# Side-chain swaps in a minibinder against a Mycobacteriales polyketide cyclase/dehydrase/lipid transport protein

The binder covers a surface made mostly of loops, with a few strand and helix residues, on a polyketide cyclase/dehydrase/lipid transport protein from Mycobacteriales. This patch presents aromatic and aliphatic side chains, hydroxyls and exposed backbone to the second and third helices of the 66-residue minibinder.

Target sequence: MSRTHKYADSHFSITTRLSADRFAEITKTVGDNTKTIGVGAVRFEGADRGRTNFSVRSMAGFYELITFHVAITDTPTGANGRSCIDTYKTTQQSYMFIPLSPKTMNGYSVYRKFMNEVRAAILAEDPQAQVVIAERGA

Starting binder sequence: SLREFFEFVEREYGGEMTEDERQMFDFLLNLYEEEGRRDPKVEAEVAMDLLALYRKLRREREKRNQ

Folding the sequences together gives this model.
């Protein structure tokens, strides 16, 4: 019984001197501009206290492939931010209950692009930011 | 028909798809077969996404042939 995908815990972790508010604004701006033509796009879904929320949607927008958020907290010198995949869809072929291929996380490449673009945007404003991107399962 | 469009895209562009494009194609095909054959709304939605993928694949082929 498969429980998680090999990319289910993929995330960035960023420590920056930028304020939490500026960090959140950057994630929204990056989300609004992240897409892979023919595959999908990120949509900003709103903000809660300390979080910006997103989905990866198919290009026409009808299919929600991934939902994720960025959790942002204040630090004494700026902010920390960590992305987190909340839900995802997979496609896998099986024969007689035996998987024939690894599960595919639909839209993951768009989420990966989002992580890399947030990294770039943060470093552009704070070149001393500490950025880690991890692509792994839980 | 939409099935014929899937077959055309696979035949003409299947070998040219990136991993991301292949994954999207397979997702759309699965959705079409599980739901789209009996639900015209799903069929139309799948067609729009497949059309977007097809246009991207065609454009990339045209760039390679310049």
């Amino acid at each position: 019984m498969s429980r998680t995908h090999k990319y289910a815990d993929s995330h960035f972790s960023i420590t920056t001197r930028l304020s939490a508010d500026r960090f959140a604004e950057i994630t929204k701006t990056v989300g609004d501009n992240t897409k892979t033509i023919g595959v999908g796009a990120v949509r900003f879904e709103g903000a809660d206290r300390g979080r910006t929320n997103f989905s990866v949607r198919s290009m026409a927008g009808f299919y929600e492939l991934i939902t994720f958020h960025v959790a942002i907290t204040d630090t004494p010198t700026g902010a920390n931010g960590r992305s987190c995949i909340d839900t995802y869809k997979t496609t896998q072929q099986s024969y007689m209950f035996i998987p024939l291929s690894p599960k595919t996380m639909n839209g993951y490449s768009v989420y990966r692009k989002f992580m890399n673009e947030v990294r770039a945007a943060i470093l552009a404003e704070d070149p001393q930011a500490q950025v880690v991107i991890a692509e792994r399962g839980a | 028909s939409l099935r014929e469009f899937f077959e055309f895209v696979e035949r003409e562009y299947g070998g040219e798809m990136t991993e991301d494009e292949r994954q999207m194609f397979d997702f759309l095909l699965n959705l079409y077969e599980e739901e789209g054959r009996r639900d015209p709304k799903v069929e139309a939605e799948v067609a729009m996404d497949l059309l977007a993928l097809y246009r991207k694949l065609r454009r990339e082929r045209e760039k390679r042939n310049q």

The structures and binding effects described here, however plausible, are computed rather than measured. Each trial modifies the reference, meaning the best design so far.

## Trial 1

Owing to the swaps of binder aspartate 26 to histidine and methionine 48 to alanine, the complex is predicted to strengthen. On helix 2, Asp26 has no stable partner, whereas His26 lies against target Gln93 and hydrogen-bonds to it. On helix 3, Ala48 gives up most of the methionine's packing with target Ala60 and Phe62. Neither effect is isolated, and both swaps enter the reference.

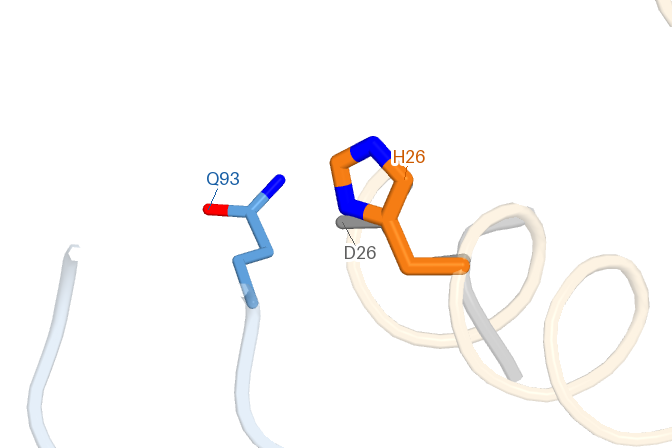
Aspartate 26 to histidine beside target Gln93, with the old side chain gray, the new one orange and the target blue. The close-ups each come from a single predicted structure, whose polar contacts are dashed; the discussion ignores those that don't recur across predictions.

## Trial 2

Checked in silico, binder glutamate 21 to valine with methionine 24 to valine looks like a severe downgrade. In the reference, Glu21 only grazes target Ile37 and Val39, while Met24 rests on that valine. The variant cannot be placed reliably on the target. Short, branched valines may lack reach or destabilize helix 2.

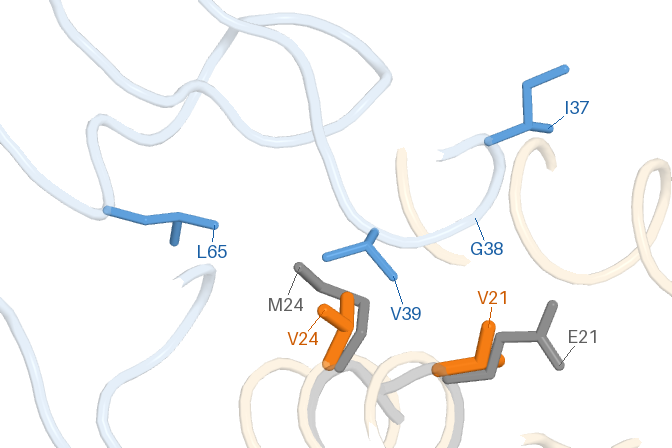
Glutamate 21 and methionine 24 to valine, near target Ile37, Gly38, Val39 and Leu65.

## Trial 3

Judged against the reference, binder leucine 31 to glutamate with alanine 52 to leucine confers improved predicted binding. Ala52 scarcely reaches the target, whereas Leu52 settles against target Met59 and Ala60, plausibly burying more nonpolar surface. Glu31 keeps the leucine's contact with target Tyr63. Elsewhere, binder Asp49 gains packing with target Ala60, and binder Glu45 loses its hydrogen bond to Tyr63. Both swaps are carried forward, their separate contributions unknown.

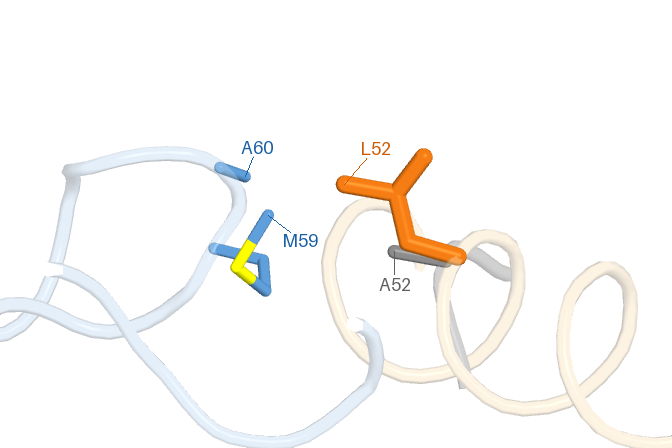
Alanine 52 to leucine, near target Met59 and Ala60.

## Trial 4

With binder leucine 53 changed to tyrosine and lysine 56 to arginine, the modelled complex weakens greatly. These helix 3 positions still meet target Gly38 and Ile37, respectively, and binder Met24 adds contact with target Leu65. The contacts do not explain the loss, although larger side chains may fit this loop poorly.

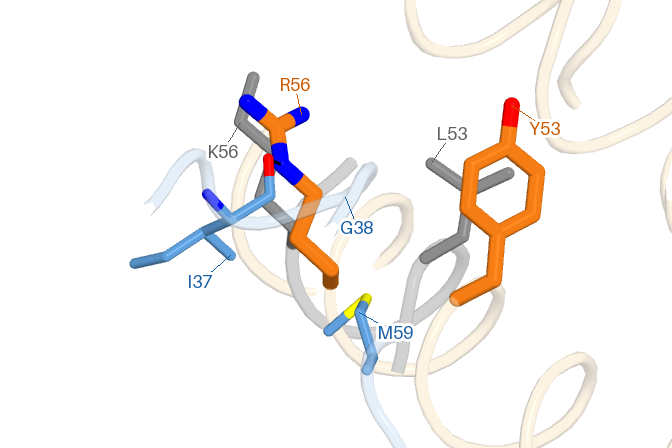
Leucine 53 to tyrosine and lysine 56 to arginine, near target Ile37, Gly38 and Met59.

## Trial 5

Assessed computationally, binder histidine 26 to aspartate with glutamate 45 to methionine looks like an upgrade. Restoring Asp26 removes the hydrogen bond to target Gln93, which therefore appears dispensable. Met45 covers target Phe62 and Tyr63 as the glutamate does, but an uncharged thioether may suit these rings better. Binder Glu31 gains a hydrogen bond to Tyr63, while binder Asp49 loses its packing with target Ala60. This variant becomes the reference.

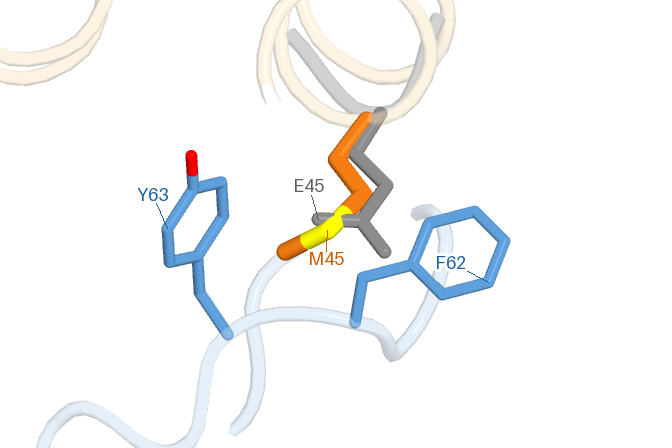
Glutamate 45 to methionine, near target Phe62 and Tyr63.

## Trial 6

Relative to the reference, binder glutamine 23 to asparagine with asparagine 30 to glutamine confers diminished predicted binding. Position 23 stays against target Thr104, but the longer Gln30 only skims target Thr91, where Asn30 sits closely. That looser fit may account for the decline.

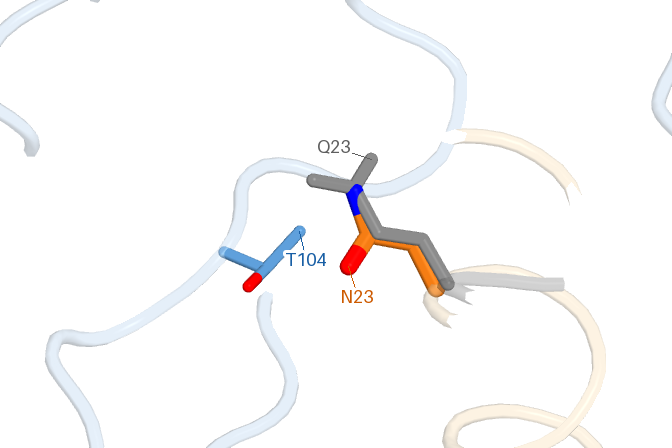
Glutamine 23 to asparagine, near target Thr104.

## Trial 7

After swaps of binder glutamine 23 to asparagine and lysine 56 to alanine, the complex is predicted to hold about as before. Their respective contacts with target Thr104 and Ile37 persist. Unless the two effects cancel, position 56 needs neither the lysine's length nor its charge. The reference is retained.

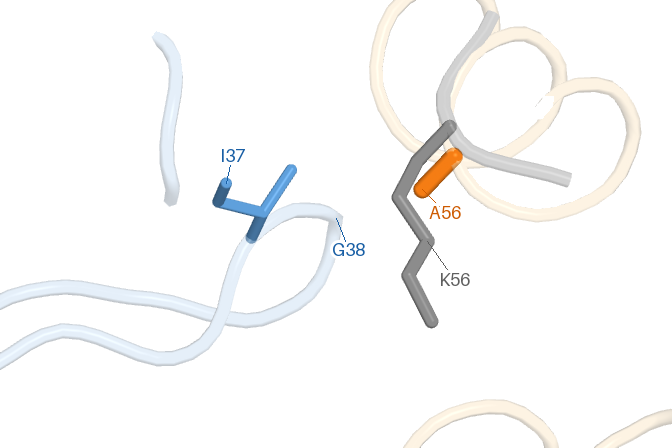
Lysine 56 to alanine, near target Ile37 and Gly38.

## Trial 8

Checked in silico, binder glutamine 23 to asparagine with lysine 56 to tyrosine looks like a downgrade. Asn23 still meets target Thr104, and Tyr56 reaches target Gly38 as well as Ile37. Only position 56 differs from trial 7, so tyrosine fares worse than alanine despite touching more of the loop, perhaps because of its rigid bulk.

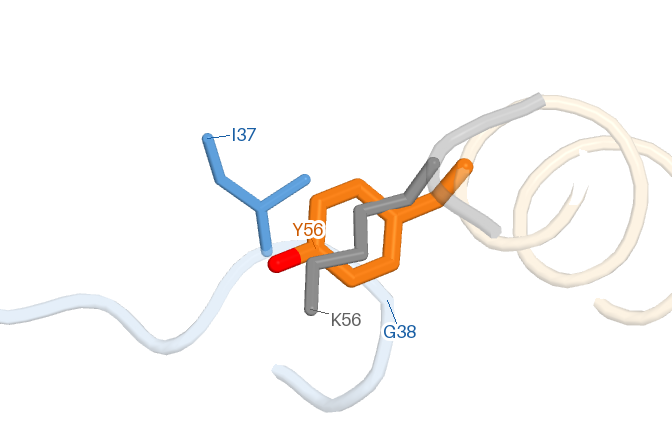
Lysine 56 to tyrosine, near target Ile37 and Gly38.

## Trial 9

Judged against the reference, binder glutamate 21 to lysine with leucine 53 to tyrosine confers greatly diminished predicted binding. Lys21 gains contact with target Gly38, which position 53 continues to touch. Added packing elsewhere, including binder Asp20 on target Val39, does not explain the decline. Tyr53 is shared with trial 4 and is thus suspect, though the charge reversal may also contribute.

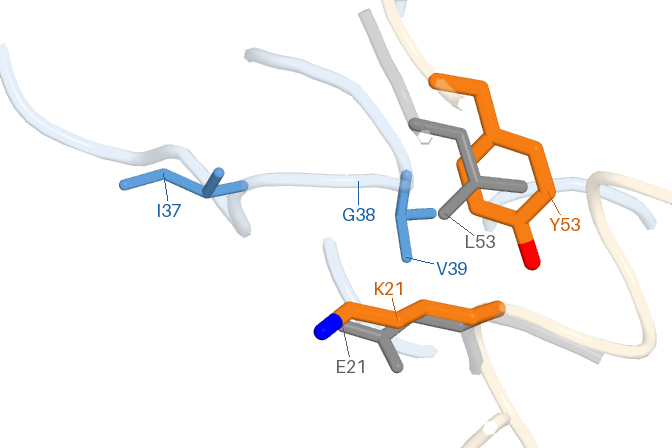
Glutamate 21 to lysine and leucine 53 to tyrosine, near target Ile37, Gly38 and Val39.

## Trial 10

Owing to the swaps of binder phenylalanine 27 to leucine and leucine 52 to methionine, the modelled complex weakens sharply. Phe27, on helix 2, spans target Tyr63, Leu65 and Asn106, whereas Leu27 reaches only Asn106. Binder Glu31 also loses its hydrogen bond to Tyr63. Because Met52 preserves the contacts with target Met59 and Ala60, the missing ring is the likelier cause.

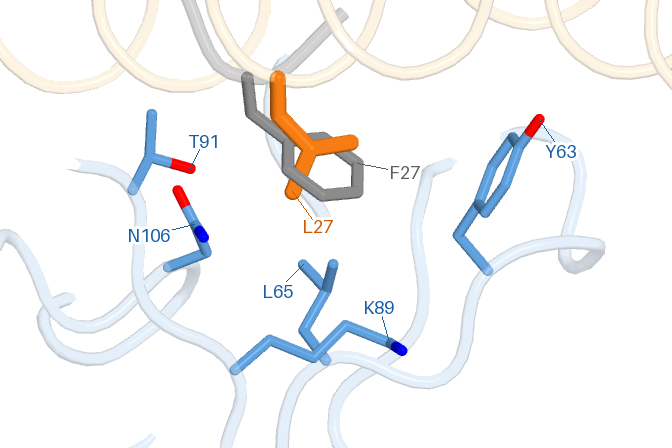
Phenylalanine 27 to leucine, near target Tyr63, Leu65 and Asn106.

## Trial 11

Evaluated computationally, binder glutamine 23 to threonine with aspartate 26 to asparagine looks like a step down. Thr23 largely loses contact with target Thr104, which both glutamine and asparagine maintain. Position 26 remains at the fringe of target Thr91 and Gln93, so the cost may lie in the threonine's shorter reach.

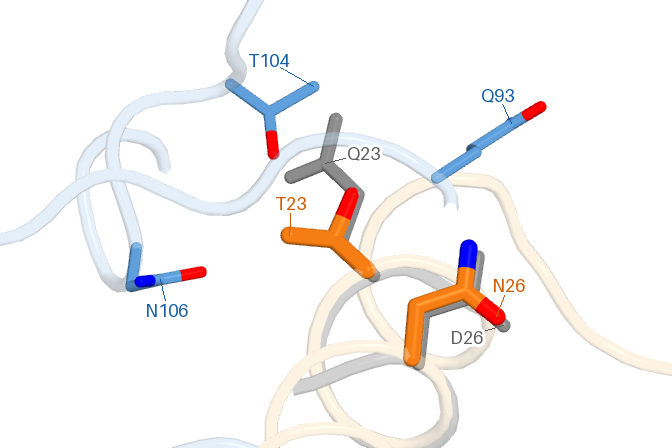
Glutamine 23 to threonine and aspartate 26 to asparagine, near target Gln93, Thr104 and Asn106.

## Trial 12

Compared with the reference, binder leucine 28 to aspartate with aspartate 49 to isoleucine confers far poorer predicted binding. No dependable bound arrangement emerges. In the reference, Asp49 on helix 3 hydrogen-bonds to target Ser58 and the backbone of target Met59 and Ala60, which an isoleucine side chain cannot do. Leu28 only brushes target Tyr63, but a charge there might disturb the binder's fold.

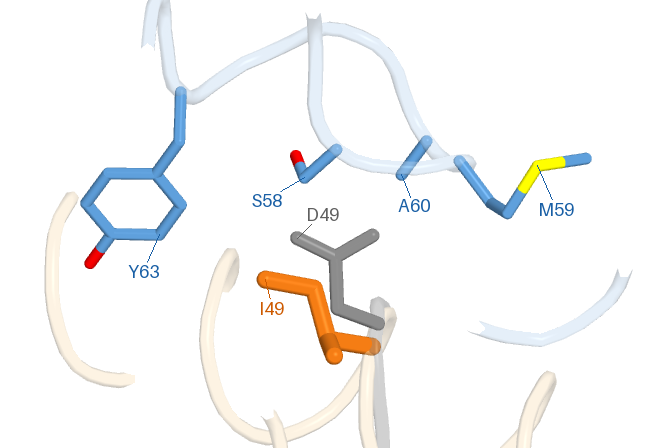
Aspartate 49 to isoleucine, laid onto the reference pose, near target Ser58, Met59, Ala60 and Tyr63.

## Trial 13

With binder alanine 48 changed to methionine and lysine 56 to tyrosine, the complex is expected to weaken. Either residue at position 48 touches target Phe62, while Tyr56 again spreads over target Ile37 and Gly38. The result agrees with the tyrosine penalty in trial 8 and leaves the effect of Met48 unresolved.

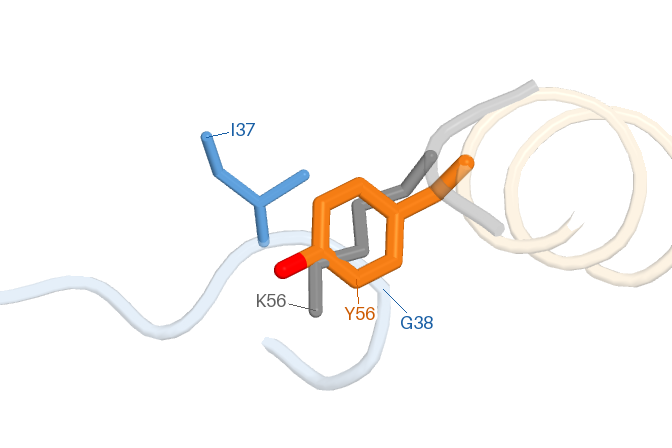
Lysine 56 to tyrosine, beside target Ile37 and Gly38.

## Trial 14

Checked in silico, binder phenylalanine 27 to tyrosine with leucine 28 to proline looks like a major downgrade. The variant's position on the target is uncertain. Proline probably disrupts helix 2 beside the ring that normally meets target Tyr63, Leu65 and Asn106, so Tyr27 cannot be judged separately.

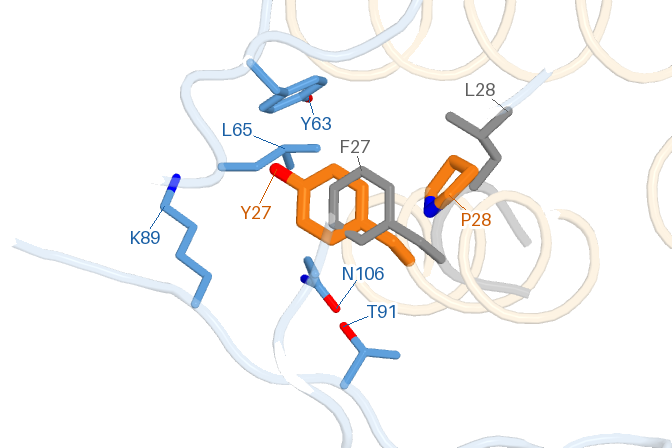
Phenylalanine 27 to tyrosine and leucine 28 to proline, near target Tyr63, Leu65 and Asn106.

## Trial 15

Against the reference, binder phenylalanine 27 to leucine with lysine 56 to histidine confers much weaker predicted binding. His56 adds a hydrogen bond to the backbone of target Ile37 and contact with target Gly38. However, Leu27 again loses target Tyr63 and Leu65, and binder Glu31 again loses its hydrogen bond. The parallel with trial 10 suggests that the phenyl ring matters.

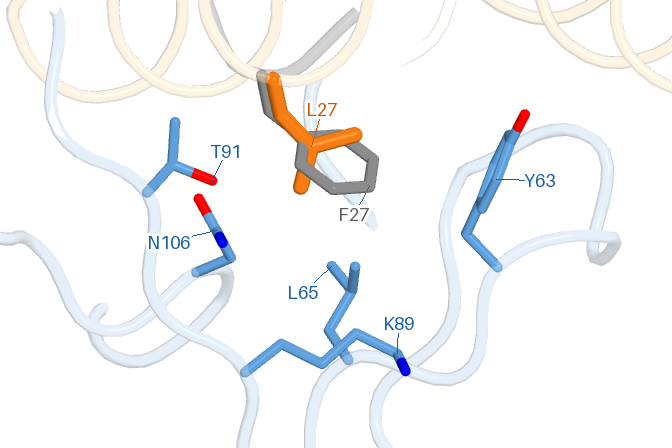
Phenylalanine 27 to leucine, beside target Tyr63, Leu65 and Asn106.

## Trial 16

Owing to the swaps of binder methionine 24 to serine and methionine 45 to glutamate, the computed complex weakens greatly. Ser24 trades nonpolar contact with target Val39 for a hydrogen bond to the backbone of target Gly38. Glu45 remains against target Phe62 and Tyr63, but binder Glu31 no longer hydrogen-bonds to the latter. Both sites may prefer nonpolar partners, and the reference stands.

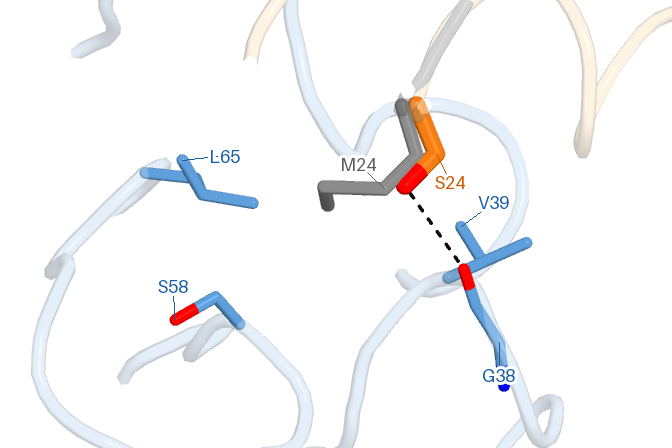
Methionine 24 to serine, near target Gly38, Val39, Ser58 and Leu65.

## Final design and target preferences

The best design comes from trial 5 and is predicted to bind far better than the start, with a confidently modelled interface. It carries leucine 31 to glutamate, glutamate 45 to methionine, methionine 48 to alanine and alanine 52 to leucine.

Final binder sequence: SLREFFEFVEREYGGEMTEDERQMFDFLLNEYEEEGRRDPKVEAMVAADLLLLYRKLRREREKRNQ

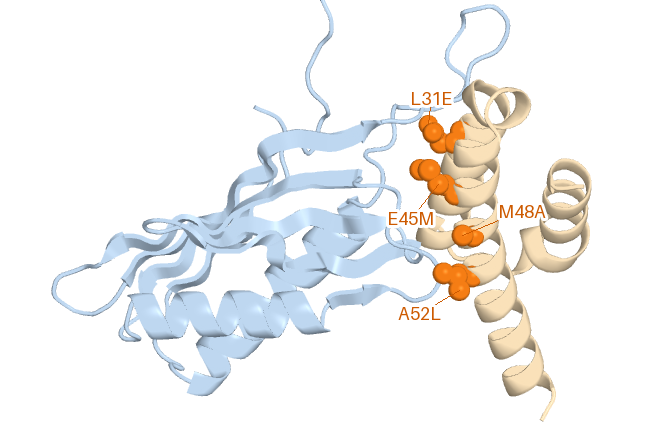
The final complex, with the target pale blue, the binder pale orange and side chains that differ from the start as orange spheres.

Because swaps come in pairs, most single-position preferences are inferences. The predictions favor surrounding target Tyr63 with an aromatic binder Phe27, nonpolar Met45 and Val46, and a hydrogen-bonding Glu31. Along target Ser58 to Ala60, they favor binder Asp49 for hydrogen bonds and Leu52 for nonpolar cover. A long hydrophobic binder Met24 suits target Val39. Binder Asp20 hydrogen-bonds to target Ser109, while the binder amides Gln23 and Asn30 fit target Thr104 and Thr91.

The predictions disfavor tyrosine at binder positions 53 and 56, leucine at 27, short side chains at 24, a nonpolar residue at 49, and proline or aspartate at 28. Extra contacts with the target's Ile37–Gly38 loop are not enough to improve predicted binding.